User: The target is a carrier domain-containing protein from Spirochaetota.

Target sequence: MANSDDLKKIIVDIVKDSDVTINTINDDTILIGEDGLFFDSIDVLELIVEIEKKYGIKIKDNHIINEKFNTFKSLDEFITENAKK

Starting nanobody, numbered sequentially along the chain: QVQLQESGGGLVQPGGSLRLSCAASGSDYVILFTGWYRQAPGKQREQVATIEDSGSTNYADSVKGRFTISRDNAKNTVYLQMNSLKPEDTAVYYCNALYLSDSDRYETSWGQGTQVTVSS

Structure prediction before any mutation:
């Protein structure tokens, strides 16, 4: 999906790790949670802000972060369902 | 705003233990993440450990097996139990919280820091 590549670019730009590229991120990649790419709270904040800005989504509940930002697949599906045109 | 107060720092010998506390106050907000960060002189601040609202925890590789982050919801306090301390653990330790503000924005707050010194 076109959103999928754009989302991967956002993640790569925030994490700033040479081992993390568009090609290393797949559906099962853990973003937030144990062993996730985002365990620095500042990077998590940056991810939330960029998602809200890029896709016109407003996240008003920590429950959404806990459930939808867990894996790349769950986040991509959440964005597809909620993004504004 | 969430206000954070650290305590428990001090001077300790190598191999010793300390327990840091981060008390949250002045807030009705639900905190998504609470974490401990540290900064040694001349170095970049680095994450040490975090605990999520869900209860999930993460640790920097350099402290895994030696440090334990925990939360007491009744006291609105997050703890960092630091065991087997080494001279390289010497730093100012900061508490940080990520929360959803009443302006519908995610924000962070920092404590003022507490010094941990591990002297040989």

Model: Every structure here, and every gain, loss or tie in binding, is computed rather than measured.

User: Is binding predicted to be lost with Y106E+T108S?

Model: Yes, it declines sharply. In the binder's CDR3, Tyr106 lies against the target's Ile48 and Ile59 and hydrogen-bonds to Asn62, while Thr108 grazes Leu45. The variant has no reliable pose. A charged glutamate probably suits that hydrophobic patch poorly, though the edits aren't tested separately.

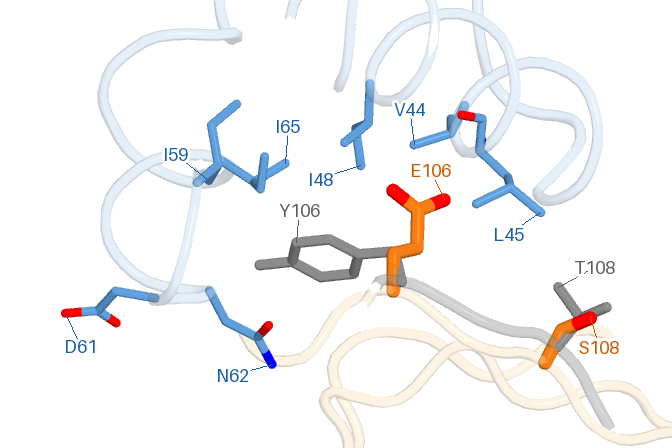
Y106E+T108S overlaid on the earlier pose, with old side chains gray, new ones orange and target residues, including Leu45, Ile48 and Asn62, blue. These views use one predicted model apiece and draw its polar contacts as dashes; the discussion ignores those that don't recur across predictions.

User: Would D104W+Y106F outcompete the reference, our best design so far?

Model: No, it would plausibly lose badly. The binder's Asp104, also in CDR3, touches the target's Lys60 and bonds to Lys58 through its own backbone. Tryptophan replaces its charge with bulk, while phenylalanine removes Tyr106's hydroxyl. No dependable complex emerges to show which matters.

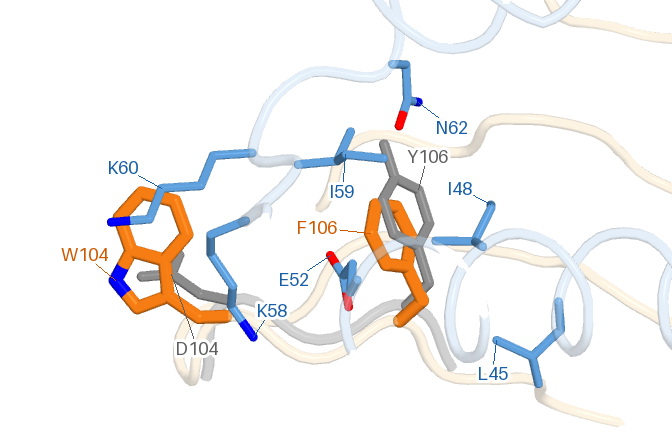
D104W+Y106F overlaid on the earlier pose, near target Ile48, Lys58 and Lys60.

User: Tell me plainly whether L98F+Y106N helps or harms predicted binding.

Model: It harms it greatly, leaving the pose uncertain. The binder's CDR3 Leu98 rests on the target's Val44 and Leu45. A rigid ring could crowd that spot, and asparagine at 106 offers much less surface to the target's isoleucines.

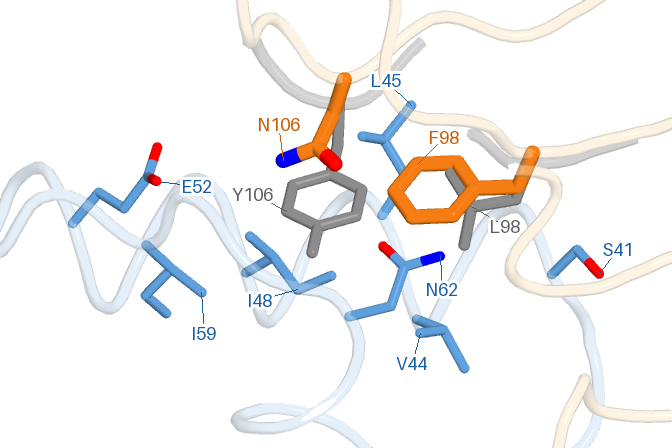
L98F+Y106N overlaid on the earlier pose, near target Val44, Leu45 and Ile48.

User: Is L32F+D104R likely to be harmful to binding?

Model: Yes, likely very harmful. The binder's CDR1 Leu32 sits against the target's Asn62 and Ile65. Phenylalanine keeps that position hydrophobic, whereas arginine at 104 brings positive charge toward the target's Lys58 and Lys60. Repulsion is plausible, but there is no trustworthy pose to check.

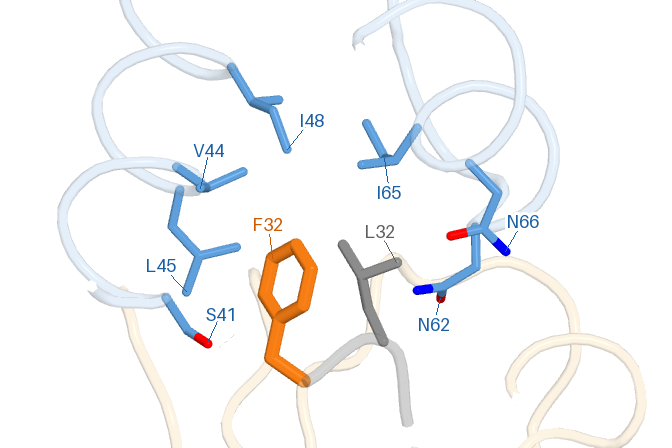
L32F with target Ile48, Asn62 and Ile65.

User: Is N58L+L100Q expected to increase affinity?

Model: No, a large decrease is expected. The binder's CDR2 Asn58 hydrogen-bonds to the target's loop backbone at Gly33 and Asp35. Leucine can't, and simply leans on Gly33, Glu34 and Phe39. In CDR3, Gln100 trades leucine's packing against the target's Lys60 for a bond to its backbone. The binder's Asp104 and Tyr106 also lose their bonds to Lys58 and Asn62, and new bonds elsewhere apparently don't compensate.

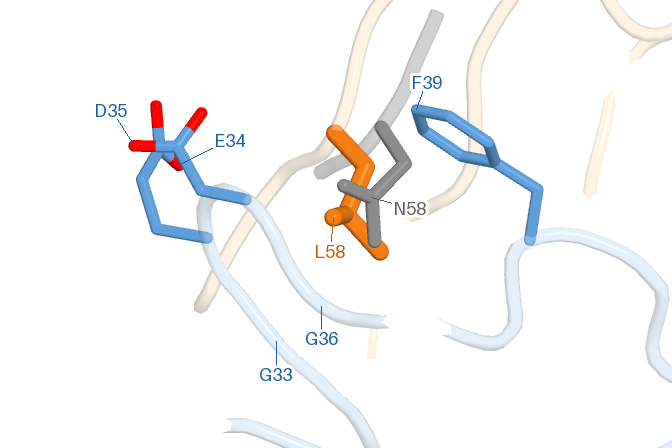
N58L with target Gly33, Glu34, Asp35 and Phe39.

User: Does D53F+Y106W lose binding in the predictions?

Model: Yes, it falls steeply, and no clear pose remains. The binder's CDR2 Asp53 hydrogen-bonds to the target's Asn66, which phenylalanine's ring cannot do. Tryptophan keeps 106 aromatic but enlarges it. This pair alone can't assign the blame.

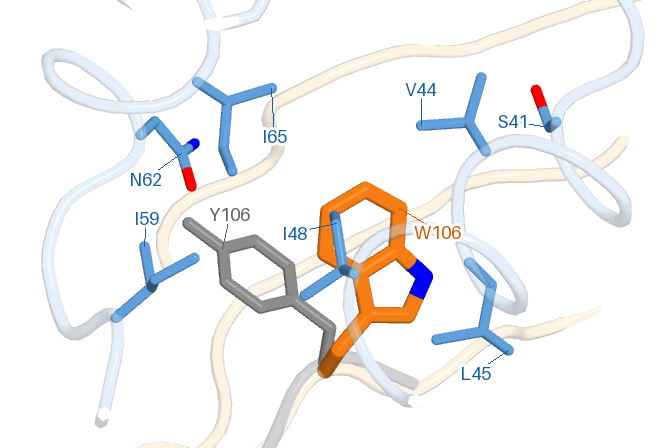
Y106W overlaid on the earlier pose, near target Ile48, Ile59 and Asn62.

User: Would L98M+L100I outcompete the reference?

Model: No, it would plausibly fall far behind. The binder's Leu98 meets the target's Val44 and Leu45, and Leu100 meets Lys60. Both replacements stay hydrophobic, yet the binder can't be placed reliably. Shape may matter, but the contacts don't explain so large a drop.

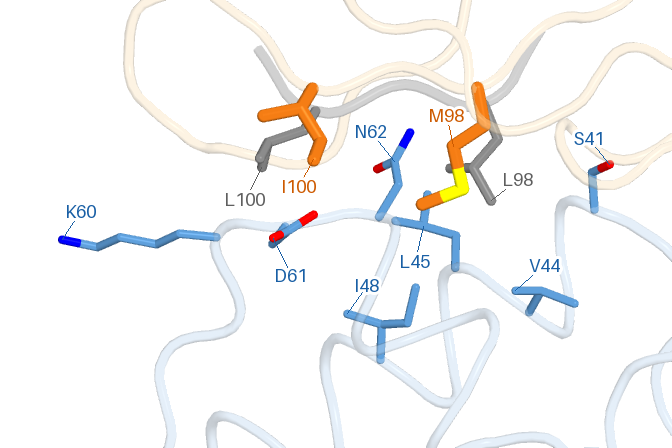
L98M+L100I overlaid on the earlier pose, near target Val44, Leu45 and Lys60.

User: Plainly, does F33I+D53T help or harm?

Model: It harms predicted binding severely. The binder's CDR1 Phe33 covers the target's Ile32 and Val44, and isoleucine has less reach. Threonine at 53 may fail to keep aspartate's bond to the target's Asn66. With the pose unresolved, both are guesses.

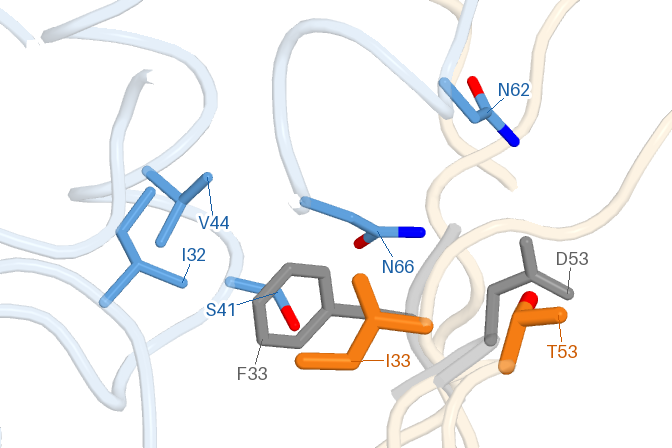
F33I+D53T overlaid on the earlier pose, near target Ile32, Val44 and Asn66.

User: Is L32V+D104Y likely to hurt binding?

Model: Yes, likely a great deal, and no convincing pose forms. Valine shortens the binder side chain facing the target's Asn62 and Ile65. Tyrosine is another bulky replacement for Asp104, like tryptophan and arginine, so room beside the target's lysines may be limited.

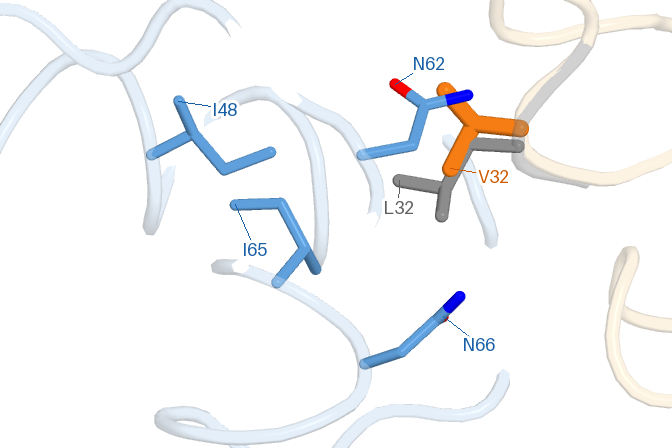
L32V overlaid on the earlier pose, near target Asn62 and Ile65.

User: Should we expect higher affinity from V30L+D53N?

Model: No, much lower affinity is expected, with no settled pose. The binder's CDR1 Val30 only brushes the target's Asn62, and leucine adds bulk there. Asparagine at 53 keeps aspartate's shape near the target's Asn66, but drops the charge and turns an acceptor into a donor. Aspartate may be particularly suitable, though each replacement comes with another edit.

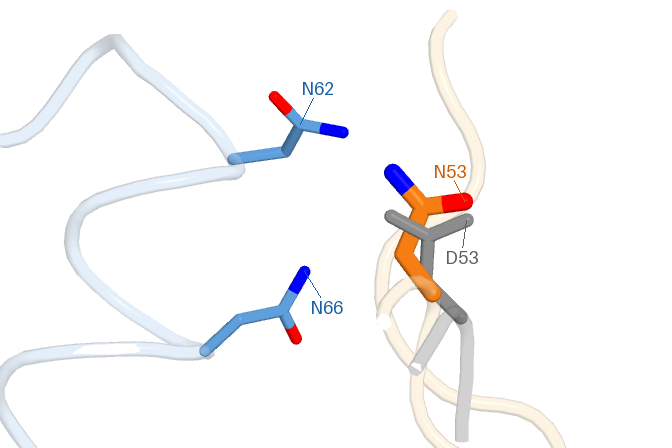
D53N with target Asn62 and Asn66.

User: Is predicted binding lost with T50Y+L100T?

Model: Yes, it drops heavily. The binder's CDR2 Thr50 lightly touches the target's Phe39 and Ser41, where tyrosine may not fit. Threonine at 100 offers less hydrocarbon to the target's Lys60. The prediction gives no firm pose to distinguish these possibilities.

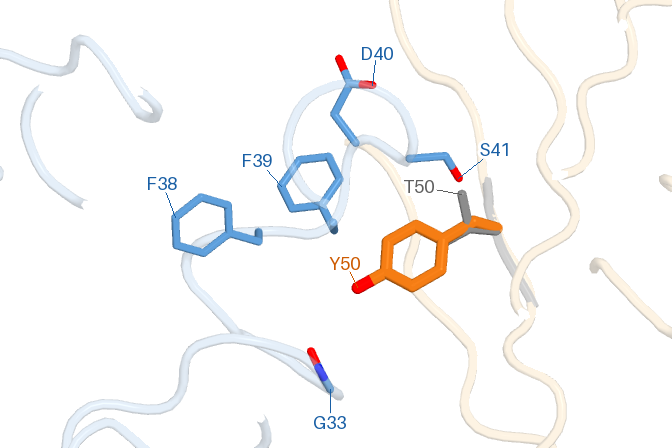
T50Y overlaid on the earlier pose, near target Phe39, Asp40 and Ser41.

User: Would L32E+S54R beat the reference for the target?

Model: No, it would plausibly lose by a wide margin. Glutamate puts charge where the binder's Leu32 meets the target's hydrophobic Ile65. Arginine lengthens CDR2 Ser54, which hardly reaches the target's Asn66. The pose is unreliable, but burying the glutamate could be costly.

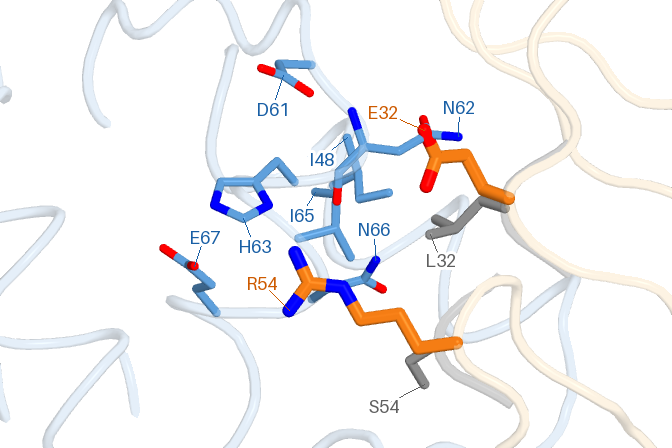
L32E+S54R overlaid on the earlier pose, near target Asn62, Ile65 and Asn66.

User: Tell me plainly whether L32I+S54T helps or harms.

Model: It harms predicted binding badly. The binder's Ile32 still meets the target's Asn62 and Ile65, and Thr54 still skims Asn66. Farther away, the binder's Tyr106 trades its bonds to Asn62 for one to Ile59's backbone, and Tyr37 loses its bond to Asp40. With other contacts gained, this doesn't clearly account for the size of the loss.

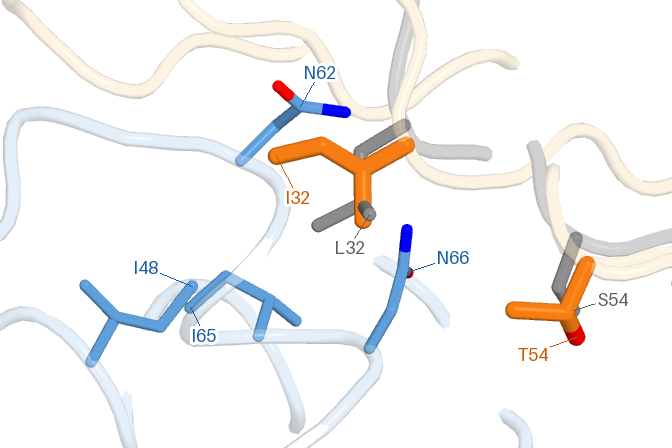
L32I+S54T with target Asn62, Ile65 and Asn66.

User: Is V30N+Y106W likely to be harmful?

Model: No, likely beneficial, and it becomes the reference. The binder's Asn30 stays at the fringe of the target's Asn62. Trp106 gives up tyrosine's bonds to Asn62, but spreads across Ile48, Asp61, Asn62 and Ile65 and hydrogen-bonds to Ile59's backbone. The binder's Asn96 also bonds to Ser41. A broad ring with an NH donor seems to suit this patch, though V30N may contribute. In hindsight, D53F becomes the likelier culprit in the earlier Y106W trial.

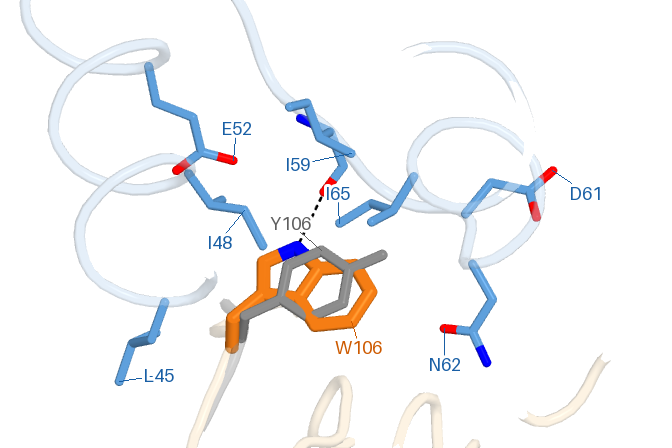
Y106W with target Ile48, Ile59, Asp61, Asn62 and Ile65.

User: Is L32S+L100P expected to raise affinity?

Model: No, a decrease is expected. The binder's Ser32 keeps contact with the target's Asn62 but loses Ile65, and Pro100 only grazes Lys60, where leucine packed. Losing hydrophobic cover probably outweighs a new bond from the binder's Asn30 backbone to Asn62.

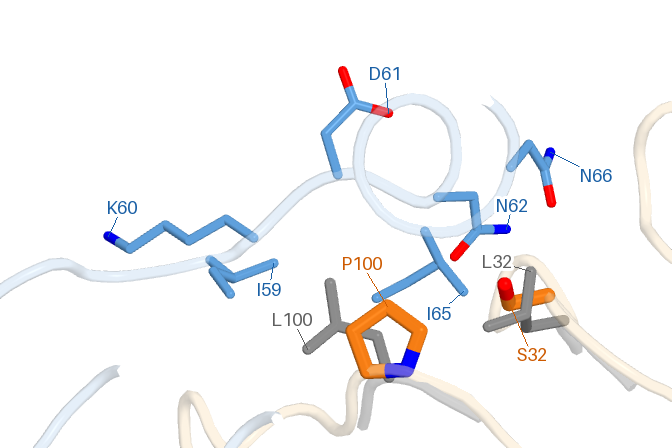
L32S+L100P with target Lys60, Asn62 and Ile65.

User: Is binding predicted to be lost with F33W+L98I?

Model: Yes, it declines. The binder's Trp33 keeps the target's Ile32 and Val44 and adds Ser41, while Ile98 leaves Val44 for Ser41 and Ile42, retaining Leu45. The binder's Asn96 loses its bond to Ser41, and framework Tyr37 loses its bond to that serine's backbone, although Gln47 forms new ones. Crowding around the serine may be responsible.

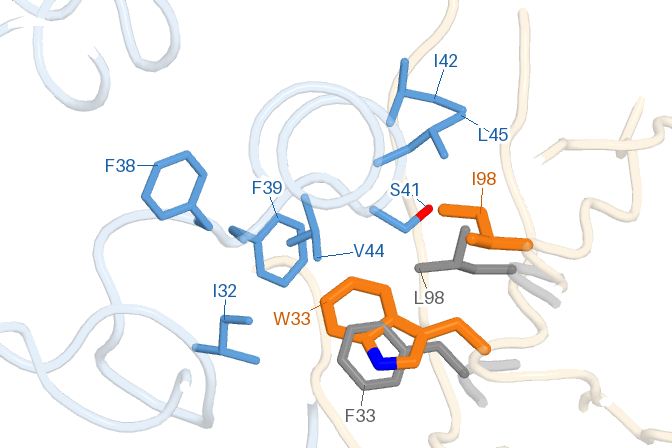
F33W+L98I with target Ile32, Ser41, Ile42, Val44 and Leu45.

User: Would L32F+F33M outcompete the reference?

Model: Yes, plausibly it would, so both edits carry forward. The binder's Phe32 keeps the target's Asn62 and Ile65 and now reaches the target's Ile32. Met33 gives up that isoleucine and lies along Ser41 and Val44. Flexible methionine may make room for the neighboring ring, so the edits could work as a pair. The earlier loss with L32F may therefore reflect D104R, or the ring then still at 33.

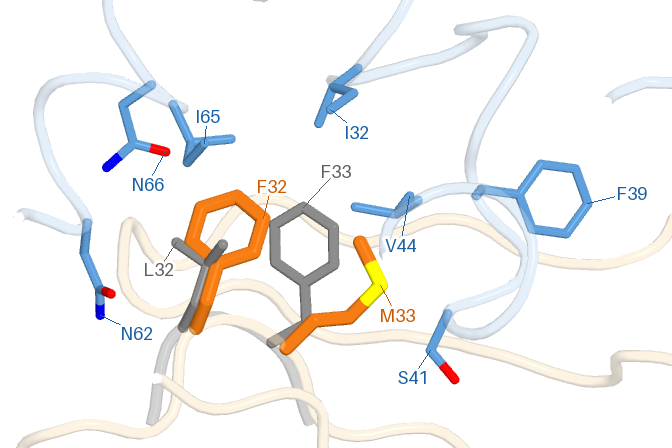
L32F+F33M with target Ile32, Ser41, Val44, Asn62 and Ile65.

User: Tell me plainly whether T50G+W106F helps or harms predicted binding.

Model: It harms it. The binder's Gly50 has no lasting target contact, where threonine brushed Phe39. Phe106 keeps the target's Ile48, Ile59 and Ile65, but loses Asn62 and, lacking an NH on its ring, the bond to Ile59's backbone. The binder's Phe32 also slips off the target's Ile32. An aromatic ring alone may not be enough at 106, though glycine could share the blame.

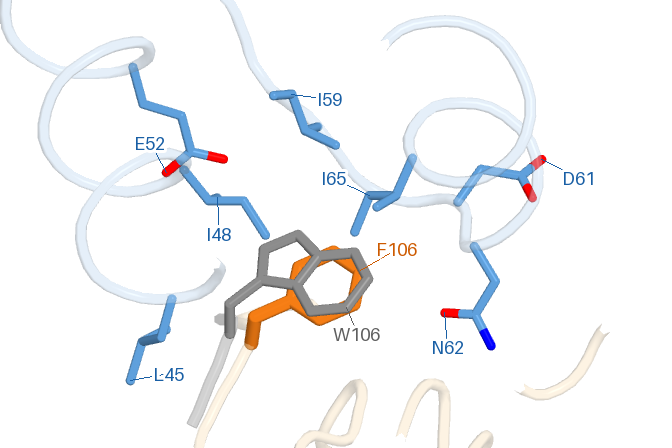
W106F with target Ile48, Ile59, Asn62 and Ile65.

User: Is D104G+T108V likely to be harmful to binding?

Model: No, likely beneficial, and it becomes the reference. The binder's Gly104 loses contact with the target's Lys60 but keeps the bond to Lys58, which needs only backbone. Val108 swaps threonine's hydroxyl for a methyl and extends from the target's Leu45 to Ser41 and Ile42. Trp106 also touches Asp61. Better hydrophobic packing and a freer loop are both possible explanations.

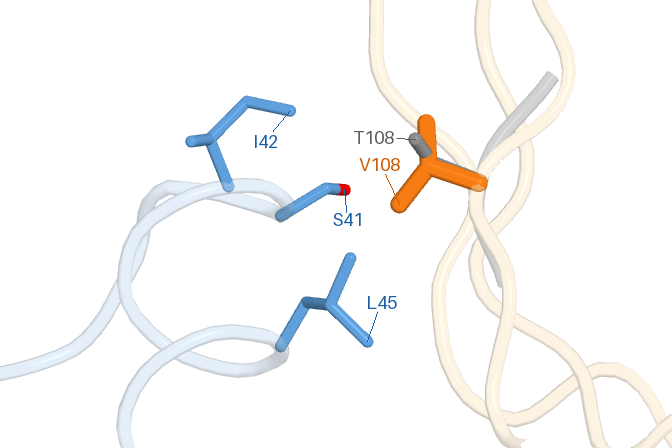
T108V with target Ser41, Ile42 and Leu45.

User: Which design is best overall, and what does this target want?

Model: The best carries V30N+L32F+F33M+D104G+Y106W+T108V. It is predicted to bind far better than the start, with a confidently modelled interface.

Final sequence: QVQLQESGGGLVQPGGSLRLSCAASGSDYNIFMTGWYRQAPGKQREQVATIEDSGSTNYADSVKGRFTISRDNAKNTVYLQMNSLKPEDTAVYYCNALYLSDSGRWEVSWGQGTQVTVSS

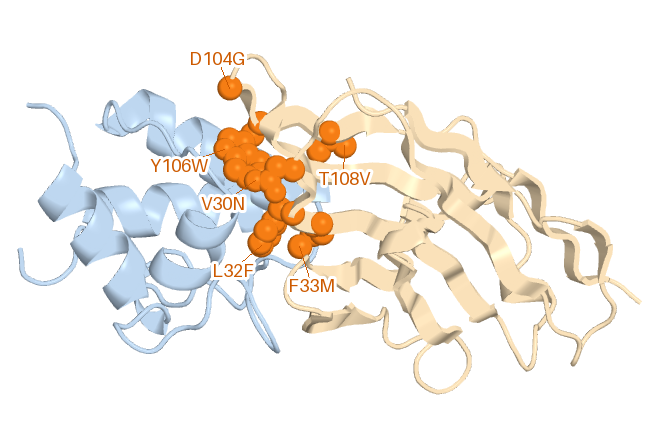
The final complex, with the target pale blue, the binder pale orange and side chains that differ from the start as orange spheres.

The predictions favor hydrophobic cover over the target's helices. Binder position 106 does best as tryptophan, spanning Ile48, Ile59 and Ile65 and bonding to Ile59's backbone. Phe32 with Met33 covers the target's Ile32, Ile65 and Val44. The binder's Leu98, Val108 and framework Trp110 together cover Ile42, Val44 and Leu45, while Leu100 rests on Lys60.

Around that core, they favor keeping the binder's polar partners: Tyr37 and Asn96 for the target's Ser41, Asp53 for Asn62 and Asn66, and Thr50 and Asn58 beside Phe39. Position 104 reaches Lys58 through its backbone, and glycine suffices.

They disfavor bulk at binder positions 50 and 104, small or charged side chains at 32 and 106, and replacing Asp53, Leu98 or Leu100, even conservatively. Because every trial pairs edits, these preferences for individual positions remain inferences.